User: An arginine on a loop of hemoglobin from Gammaproteobacteria meets two glutamates and a glutamine of a 78-residue helical minibinder. What does that arginine, and the surface around it, want from a partner?

The target sequence is: MVRKLEPLCDKIGYARVEAVVHDFYQRLRADPELGPYFTGIPDKAAHEEKVIGYWWLAMGGRMQEPPFVDMIGAHQGLGITNRLLDRWLELFGATVDEHLEPELAAQWRQMATAVADKLRANVVRG

The starting binder is: GRERLNRLREILERLEEEYEETPPSDDIDAAIERIQEYLEEVREMIESGKSSEEEIGSYQLLIEVLLDFLQRLIAQRQ

Co-folded model of the target and the binder:
């Protein structure tokens, strides 16, 4: 019998991806330094659904209708600094650690680090 | 390790060429599905347990590139 490797999306499960993203955005909006960057989002639930889809796809998940998420364009001109990205990663890491087993949390933190590195290269003034 | 990375780079290059040469709309849904298949494959490479930390880092960057292609295809579909 050939065993298929279970992808990260299935190890975490869609429900936990939703819970982590929702919790993270609650923490994000409440953060004194990061919160102001997120006050202009008119439909919070729709925004969170797009972010959930982004992570699902990154975890090897499939979607019939993948969301449009313009990662670079959405962050241009906001004055984002390396320090703000480090704080974002810290907050994200705390969130995944509270929801997931250590091995799964570590994998998602690794993915979040890759996203932050992309943003450092493209939107942070050097 | 290196042979798997080279294969993925070749796939990315072919995808980029296909994107530039692909007629609008009638193949875009198929291209979106293909990118999701590549994302799944790259995730499996990370999770196989046979990859070094350096290789895993490269696969994570490839995932970001694949997601960027996916975003461009979605935008093109309108």
């Amino acid at each position: 019998m050939v065993r298929k490797l279970e992808p990260l999306c299935d190890k975490i499960g869609y429900a936990r991806v939703e819970a982590v993203v929702h919790d993270f955005y609650q923490r994000l909006r409440a953060d004194p330094e990061l919160g102001p960057y997120f006050t202009g989002i008119p439909d919070k639930a729709a925004h969170e659904e797009k972010v959930i889809g982004y992570w699902w796809l990154a975890m090897g998940g499939r979607m019939q209708e993948p969301p449009f998420v313009d990662m670079i364009g959405a962050h241009q001109g906001l004055g984002i600094t390396n320090r703000l990205l480090d704080r974002w990663l810290e907050l994200f890491g705390a969130t995944v650690d509270e929801h997931l087993e250590p091995e799964l949390a570590a994998q998602w933190r690794q993915m979040a680090t890759a996203v932050a590195d992309k943003l450092r290269a493209n939107v942070v003034r050097g | 390790g290196r042979e798997r990375l080279n294969r993925l780079r070749e796939i990315l290059e072919r995808l980029e060429e296909e994107y530039e040469e692909t007629p609008p709309s009638d193949d875009i849904d198929a291209a979106i599905e293909r990118i999701q298949e590549y994302l799944e494959e790259v995730r499996e490479m990370i999770e196989s347990g046979k990859s070094s930390e350096e290789e895993i880092g490269s696969y994570q960057l490839l995932i970001e590139v694949l997601l960027d292609f996916l975003q461009r295809l979605i935008a093109q579909r309108q």

Expert: Every structure and outcome here is computed, and none comes from measurement. That arginine, target R62, faces the binder's second helix. The third helix lies along target Y54, A58, F68 and K118. Each mutant of the binder is compared with the parent sequence, the best design so far.

User: Binder E64 hydrogen-bonds to target Y54, touches V115 and forms a salt bridge with K118. Does E to W at position 64 give a stronger or weaker binder?

Expert: A far weaker one is predicted, with no reliable placement on the target. The bulky, neutral indole probably cannot replace glutamate's polar contacts.

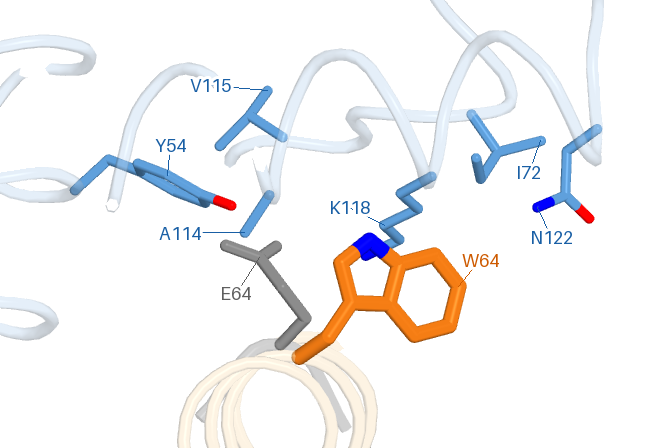
E to W at position 64, with the old side chain gray, the new one orange and target residues, including Y54, V115 and K118, blue. Only one of the repeated predictions is pictured each time, with dashes for its possible hydrogen bonds; some don't hold up in repeat predictions, and the text doesn't count them.

User: Binder E47 touches target L5, P7 and L8, hydrogen-bonding to the L8 backbone, while binder L67 rests on target Y54 and A58. With E to R at position 47 and L to M at position 67, would you expect stronger or weaker binding?

Expert: Much weaker, in the prediction. No dependable complex emerges. Either the charge reversal or the altered hydrophobic packing could be responsible.

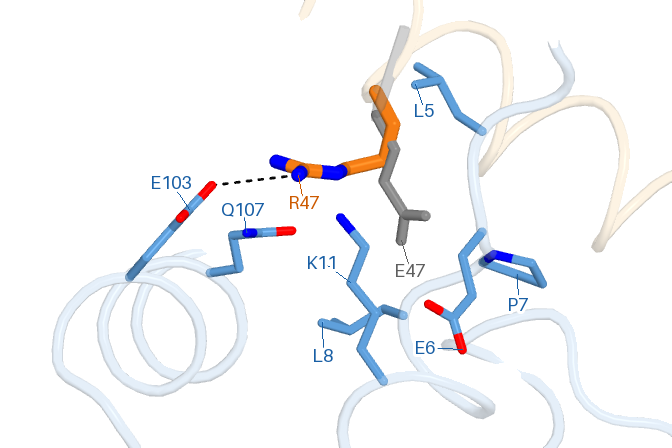
E to R at position 47, near target L5, P7 and L8.

User: Take E to K at position 33, which pairs with target R62, plus E to D at position 47, beside target L8. Binding stays about equal: true or false?

Expert: False; predicted binding is far worse, and the docking is uncertain. Lysine may repel R62, and aspartate may fall short of L8, but the effects cannot be separated.

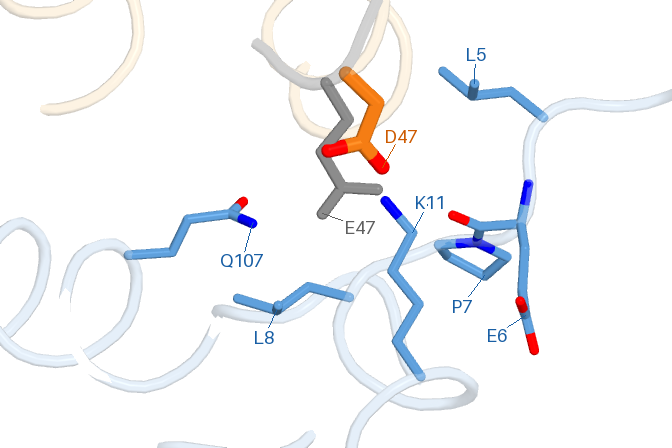
E to D at position 47, near target L5, L8 and K11.

User: Binder R43 touches target L8, M59, G60 and M111 and hydrogen-bonds to the A58 backbone. Any benefit from R to I at position 43?

Expert: None. It is a large predicted liability, leaving no convincing complex. Isoleucine's side chain cannot donate that hydrogen bond, which probably matters.

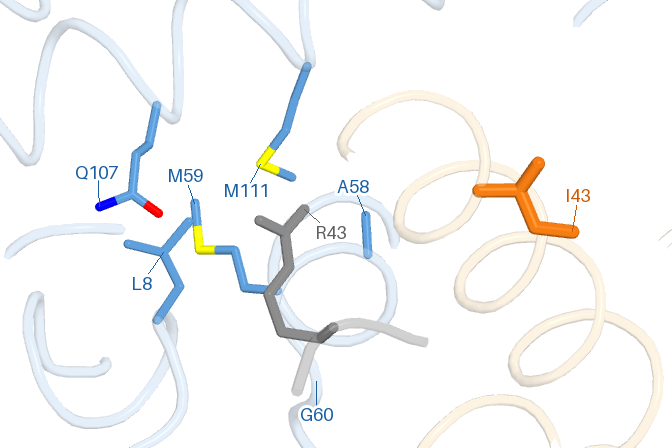
R to I at position 43, near target A58, M59 and G60.

User: Binder I63 sits against target A58. Which describes I to E at position 63, stronger or weaker?

Expert: Far weaker, as modelled, with no settled arrangement. Burying a charge against alanine's methyl group is likely costly.

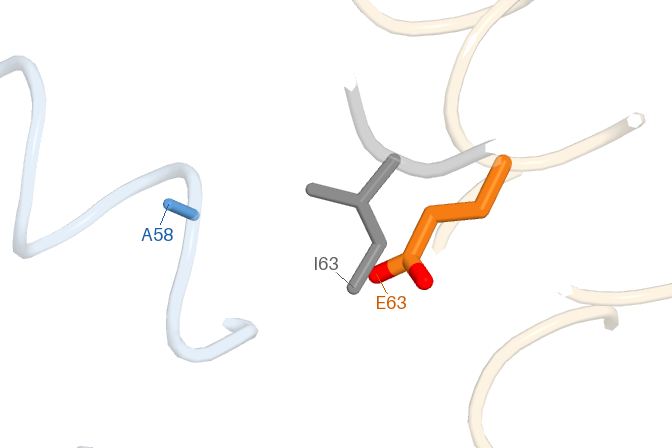
I to E at position 63, beside target A58.

User: Binder E33 and D68 form salt bridges with target R62 and K118, respectively. Would E to Q at position 33 with D to L at position 68 strengthen or weaken binding?

Expert: They are predicted to weaken it greatly, and the binder's placement becomes unreliable. Removing both charges plausibly breaks both bridges, though either mutation could dominate.

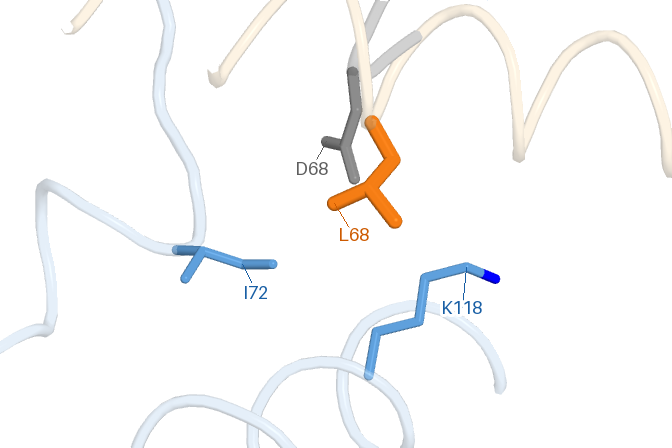
D to L at position 68, near target I72 and K118.

User: Suppose E to K at position 47 alone replaces the glutamate beside target L8. True or false: binding is about the same?

Expert: False; computed binding falls sharply, without a trustworthy complex. The target's N-terminal stretch may prefer an acidic hydrogen-bond acceptor here to a positive charge.

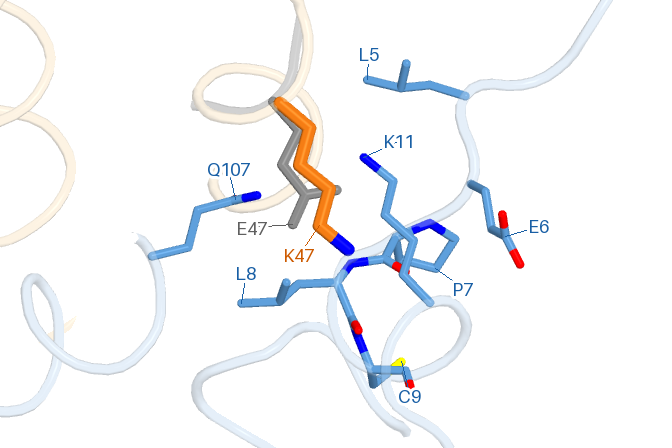
E to K at position 47, near target P7, L8 and K11.

User: Binder I56 only grazes target Q110, and binder A75 touches target F68. Any gain from I to M at position 56 with A to G at position 75?

Expert: No, predicted binding is worse, and no clear docking emerges. Glycine may loosen the helix and lose the F68 contact, but methionine could also contribute.

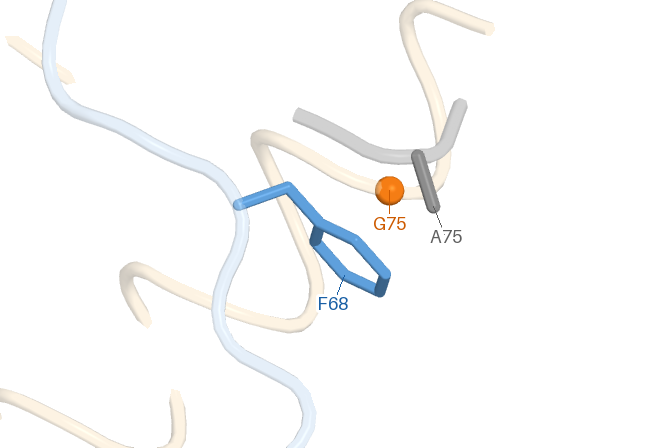
A to G at position 75, beside target F68.

User: Binder Q76 has no consistent target contact. Is the mutant with Q to L at position 76 stronger or weaker?

Expert: Neither; it is predicted to bind equivalently, so the starting design remains the parent sequence. Leucine also stays off the target, which probably explains the tolerance. Binder E40 gains a salt bridge to target K4 and binder Q60 touches target Q110, without evident benefit.

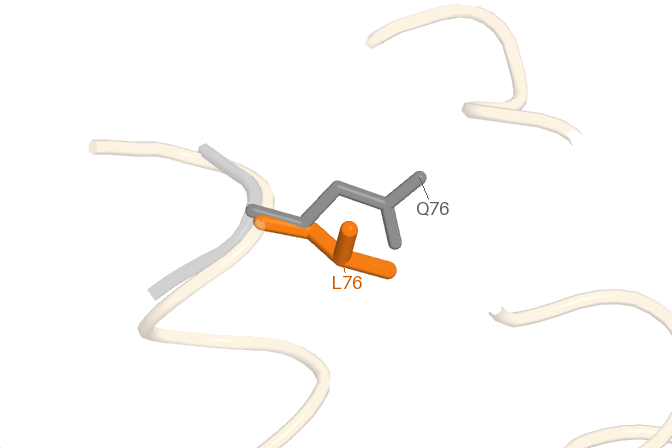
Q to L at position 76, with no target residue close enough to draw.

User: Binder E40 forms a salt bridge with target R62. Would you call E to D at position 40 stronger or weaker?

Expert: Much weaker, by prediction, with no credible placement. The shorter side chain may hold its charge where the target accommodates it poorly.

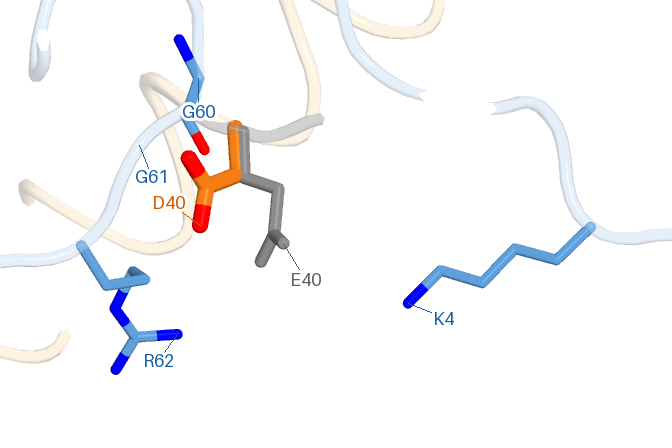
E to D at position 40, near target K4, G60 and R62.

User: Binder E44 just brushes target L5. E to Q at position 44 leaves binding about equal: true or false?

Expert: False; predicted binding improves, and this becomes the parent sequence. Q44 lies against target L5 and hydrogen-bonds to its backbone, perhaps because an amide can donate as well as accept. Binder E47 gains a salt bridge to target K11, and binder R43 trades target M111 for P7.

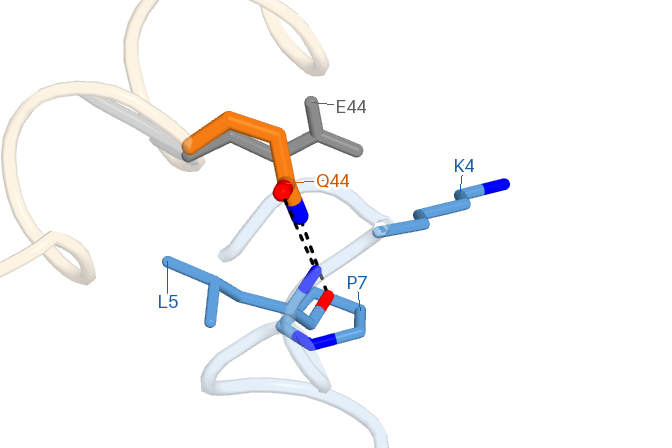
E to Q at position 44, near target K4, L5 and P7.

User: Binder D68 pairs with target K118. Any benefit from D to N at position 68?

Expert: None; the predicted loss is large, and the complex is poorly defined. Asparagine is similar in size but neutral, suggesting that the charge matters.

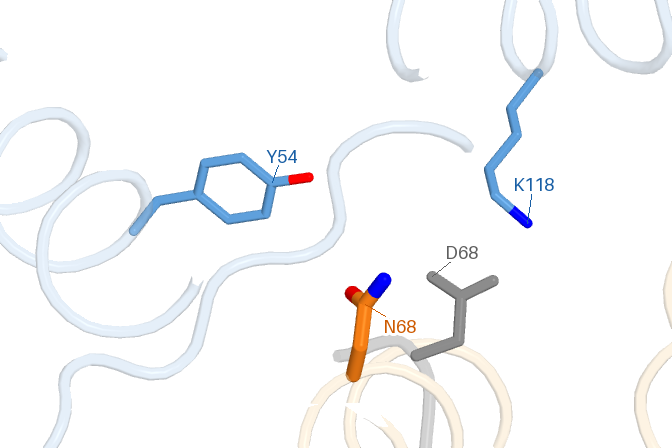
D to N at position 68, near target Y54 and K118.

User: Binder Q71 touches target F68 and V69, hydrogen-bonding to the V69 backbone, and binder I74 touches target P66 and F68. Is Q to F at position 71 with I to V at position 74 stronger or weaker?

Expert: Far weaker in the prediction, with no reliable geometry. Losing the hydrogen bond or trimming the hydrophobic contact could explain it; this pair cannot distinguish them.

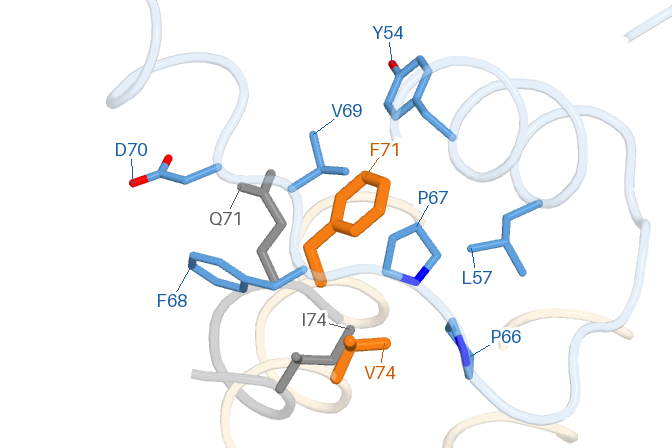
Q to F at position 71 and I to V at position 74, near target P66, F68 and V69.

User: Binder R43 now touches target P7, L8, M59 and G60 and still bonds to the A58 backbone. With R to N at position 43, would binding be stronger or weaker?

Expert: Stronger, as predicted, and the mutation joins the parent sequence. N43 keeps those contacts except L8. Unlike isoleucine, asparagine can donate a hydrogen bond, and its compactness may let the surfaces settle closer. Binder Q44 and L70 gain contacts with target P7 and L57, respectively, and binder S48 hydrogen-bonds to target Q107. In exchange, the bonds to the target's L5 and L8 backbones disappear, as does binder E40's packing against target R62.

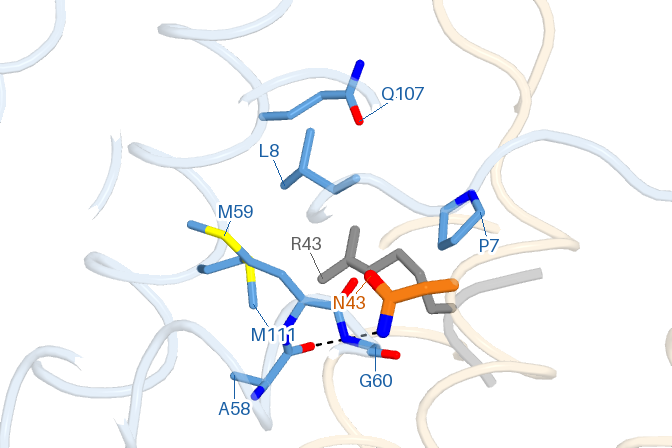
R to N at position 43, near target P7, A58, M59 and G60.

User: Binder Q60 rests on target M111. True or false: Q to L at position 60 binds about equally?

Expert: False; it is predicted to bind worse. The binder sits differently, and L60 makes no lasting target contact. Leucine might seem suited to methionine, but glutamine's reach or polarity apparently fits better.

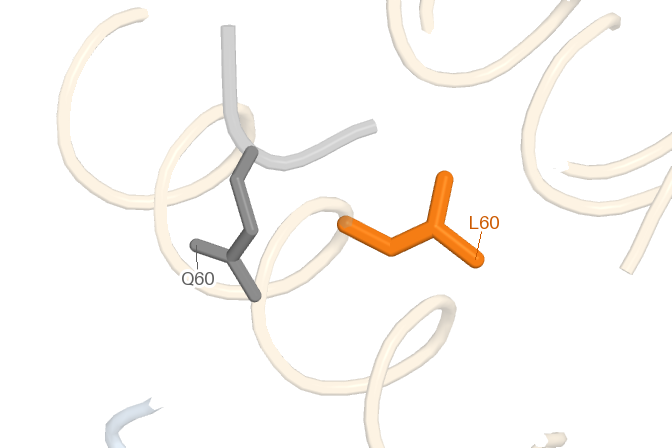
Q to L at position 60, with no target residue near enough to show.

User: Binder Q71 bonds to the target's V69 backbone and, like binder A75, touches target F68. Any benefit from Q to F at position 71 with A to R at position 75?

Expert: Yes, a predicted benefit, and both enter the parent sequence. F71 loses the hydrogen bond but contacts target Y54, F68 and V69, while R75 lies against F68. Binder I74 adds target P67, and binder E3 reaches target V2. Aromatic packing may help, though neither mutation is isolated. Phenylalanine's earlier setback therefore seems to depend on its surroundings, possibly the valine at position 74.

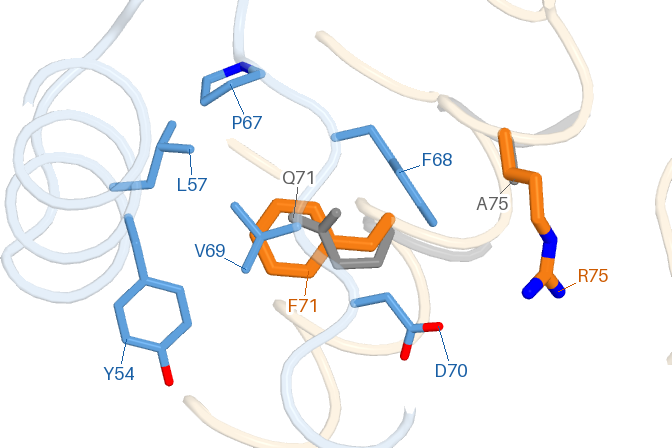
Q to F at position 71 and A to R at position 75, near target Y54, F68 and V69.

User: Binder E40 touches target G60 and retains its salt bridge to R62. Does E to Y at position 40 make a stronger or weaker binder?

Expert: Neither; modelled binding is comparable, and the parent sequence keeps glutamate. Y40 touches target P7, C9 and G60 and hydrogen-bonds to D10. These contacts may offset the lost bridge in a way that the short aspartate cannot.

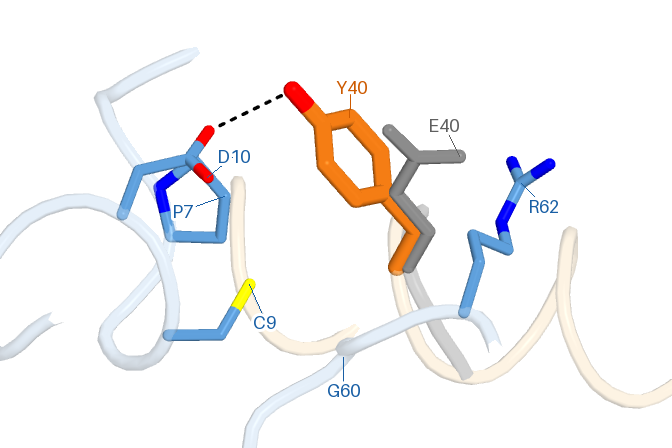
E to Y at position 40, near target P7, C9, D10 and R62.

User: Binder Q36 lies against target L57 and R62 and hydrogen-bonds to the M63 backbone. Would Q to E at position 36 be stronger or weaker?

Expert: Far weaker is the prediction, with no dependable docking. Despite the nearby arginine, this spot probably needs an amide's hydrogen-bond donor more than another negative charge.

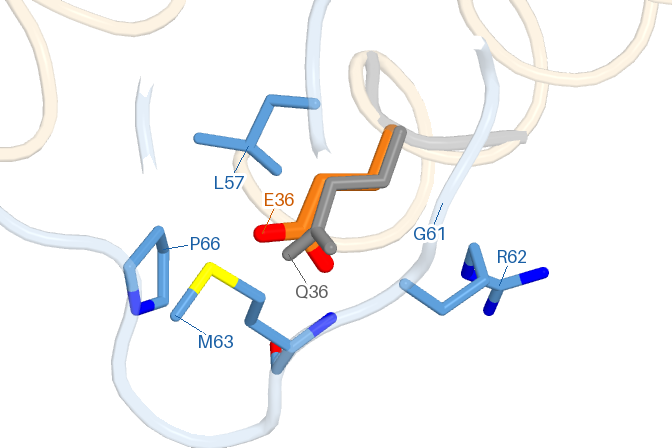
Q to E at position 36, near target L57, R62 and M63.

User: In the current parent sequence, Q60 still touches target M111. Here, Q to L at position 60 leaves binding about equal: true or false?

Expert: False; predicted binding is far worse, and no clear placement remains. Leucine is disfavored in both backgrounds, though the M111 contact alone does not explain why.

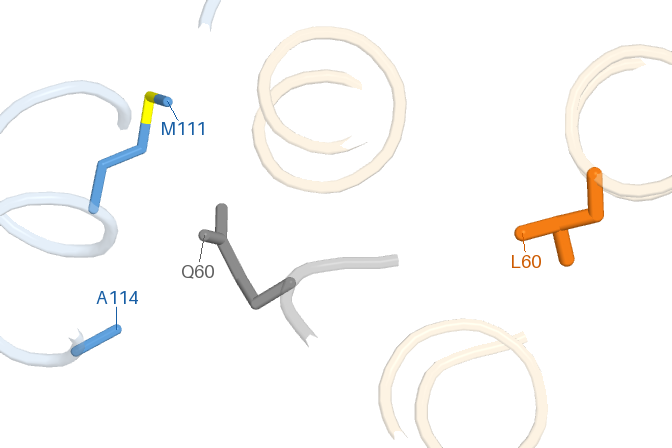
Q to L at position 60, near target M111 and A114.

User: Which design comes out best overall?

Expert: It carries R to N at position 43, E to Q at position 44, Q to F at position 71 and A to R at position 75. It is predicted to bind far better than the start, with a confidently modelled interface.

Its sequence is: GRERLNRLREILERLEEEYEETPPSDDIDAAIERIQEYLEEVNQMIESGKSSEEEIGSYQLLIEVLLDFLFRLIRQRQ

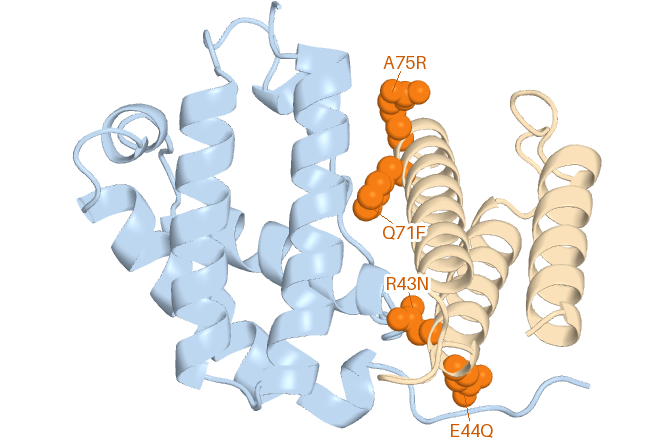
The whole final complex, with the target pale blue, the binder pale orange and side chains that differ from the start as orange spheres.

User: So what does this target want from a binder?

Expert: Along the binder's second helix, the predictions favor neutral amides near the target's backbone: Q36 at target M63, N43 at target A58 and Q44 at target L5. Binder E33 and E40 pair with target R62, although tyrosine serves comparably at position 40. Glutamate is favored at position 47, which finally pairs with target R3.

Along the third helix, they favor Q60 against target M111, hydrophobic I63 against target A58 and acidic D68 opposite target K118. Binder L67, L70, F71, I74 and R75 cover the target's nonpolar patch around Y54, L57 and F68, with F71 and R75 supported only as a pair.

The predictions argue against adding negative charge at binder positions 36 or 63, removing it at 68, reversing it at 47 or shortening the acid at 40. They also disfavor isoleucine at 43, leucine at 60 and, in the starting design, tryptophan at 64.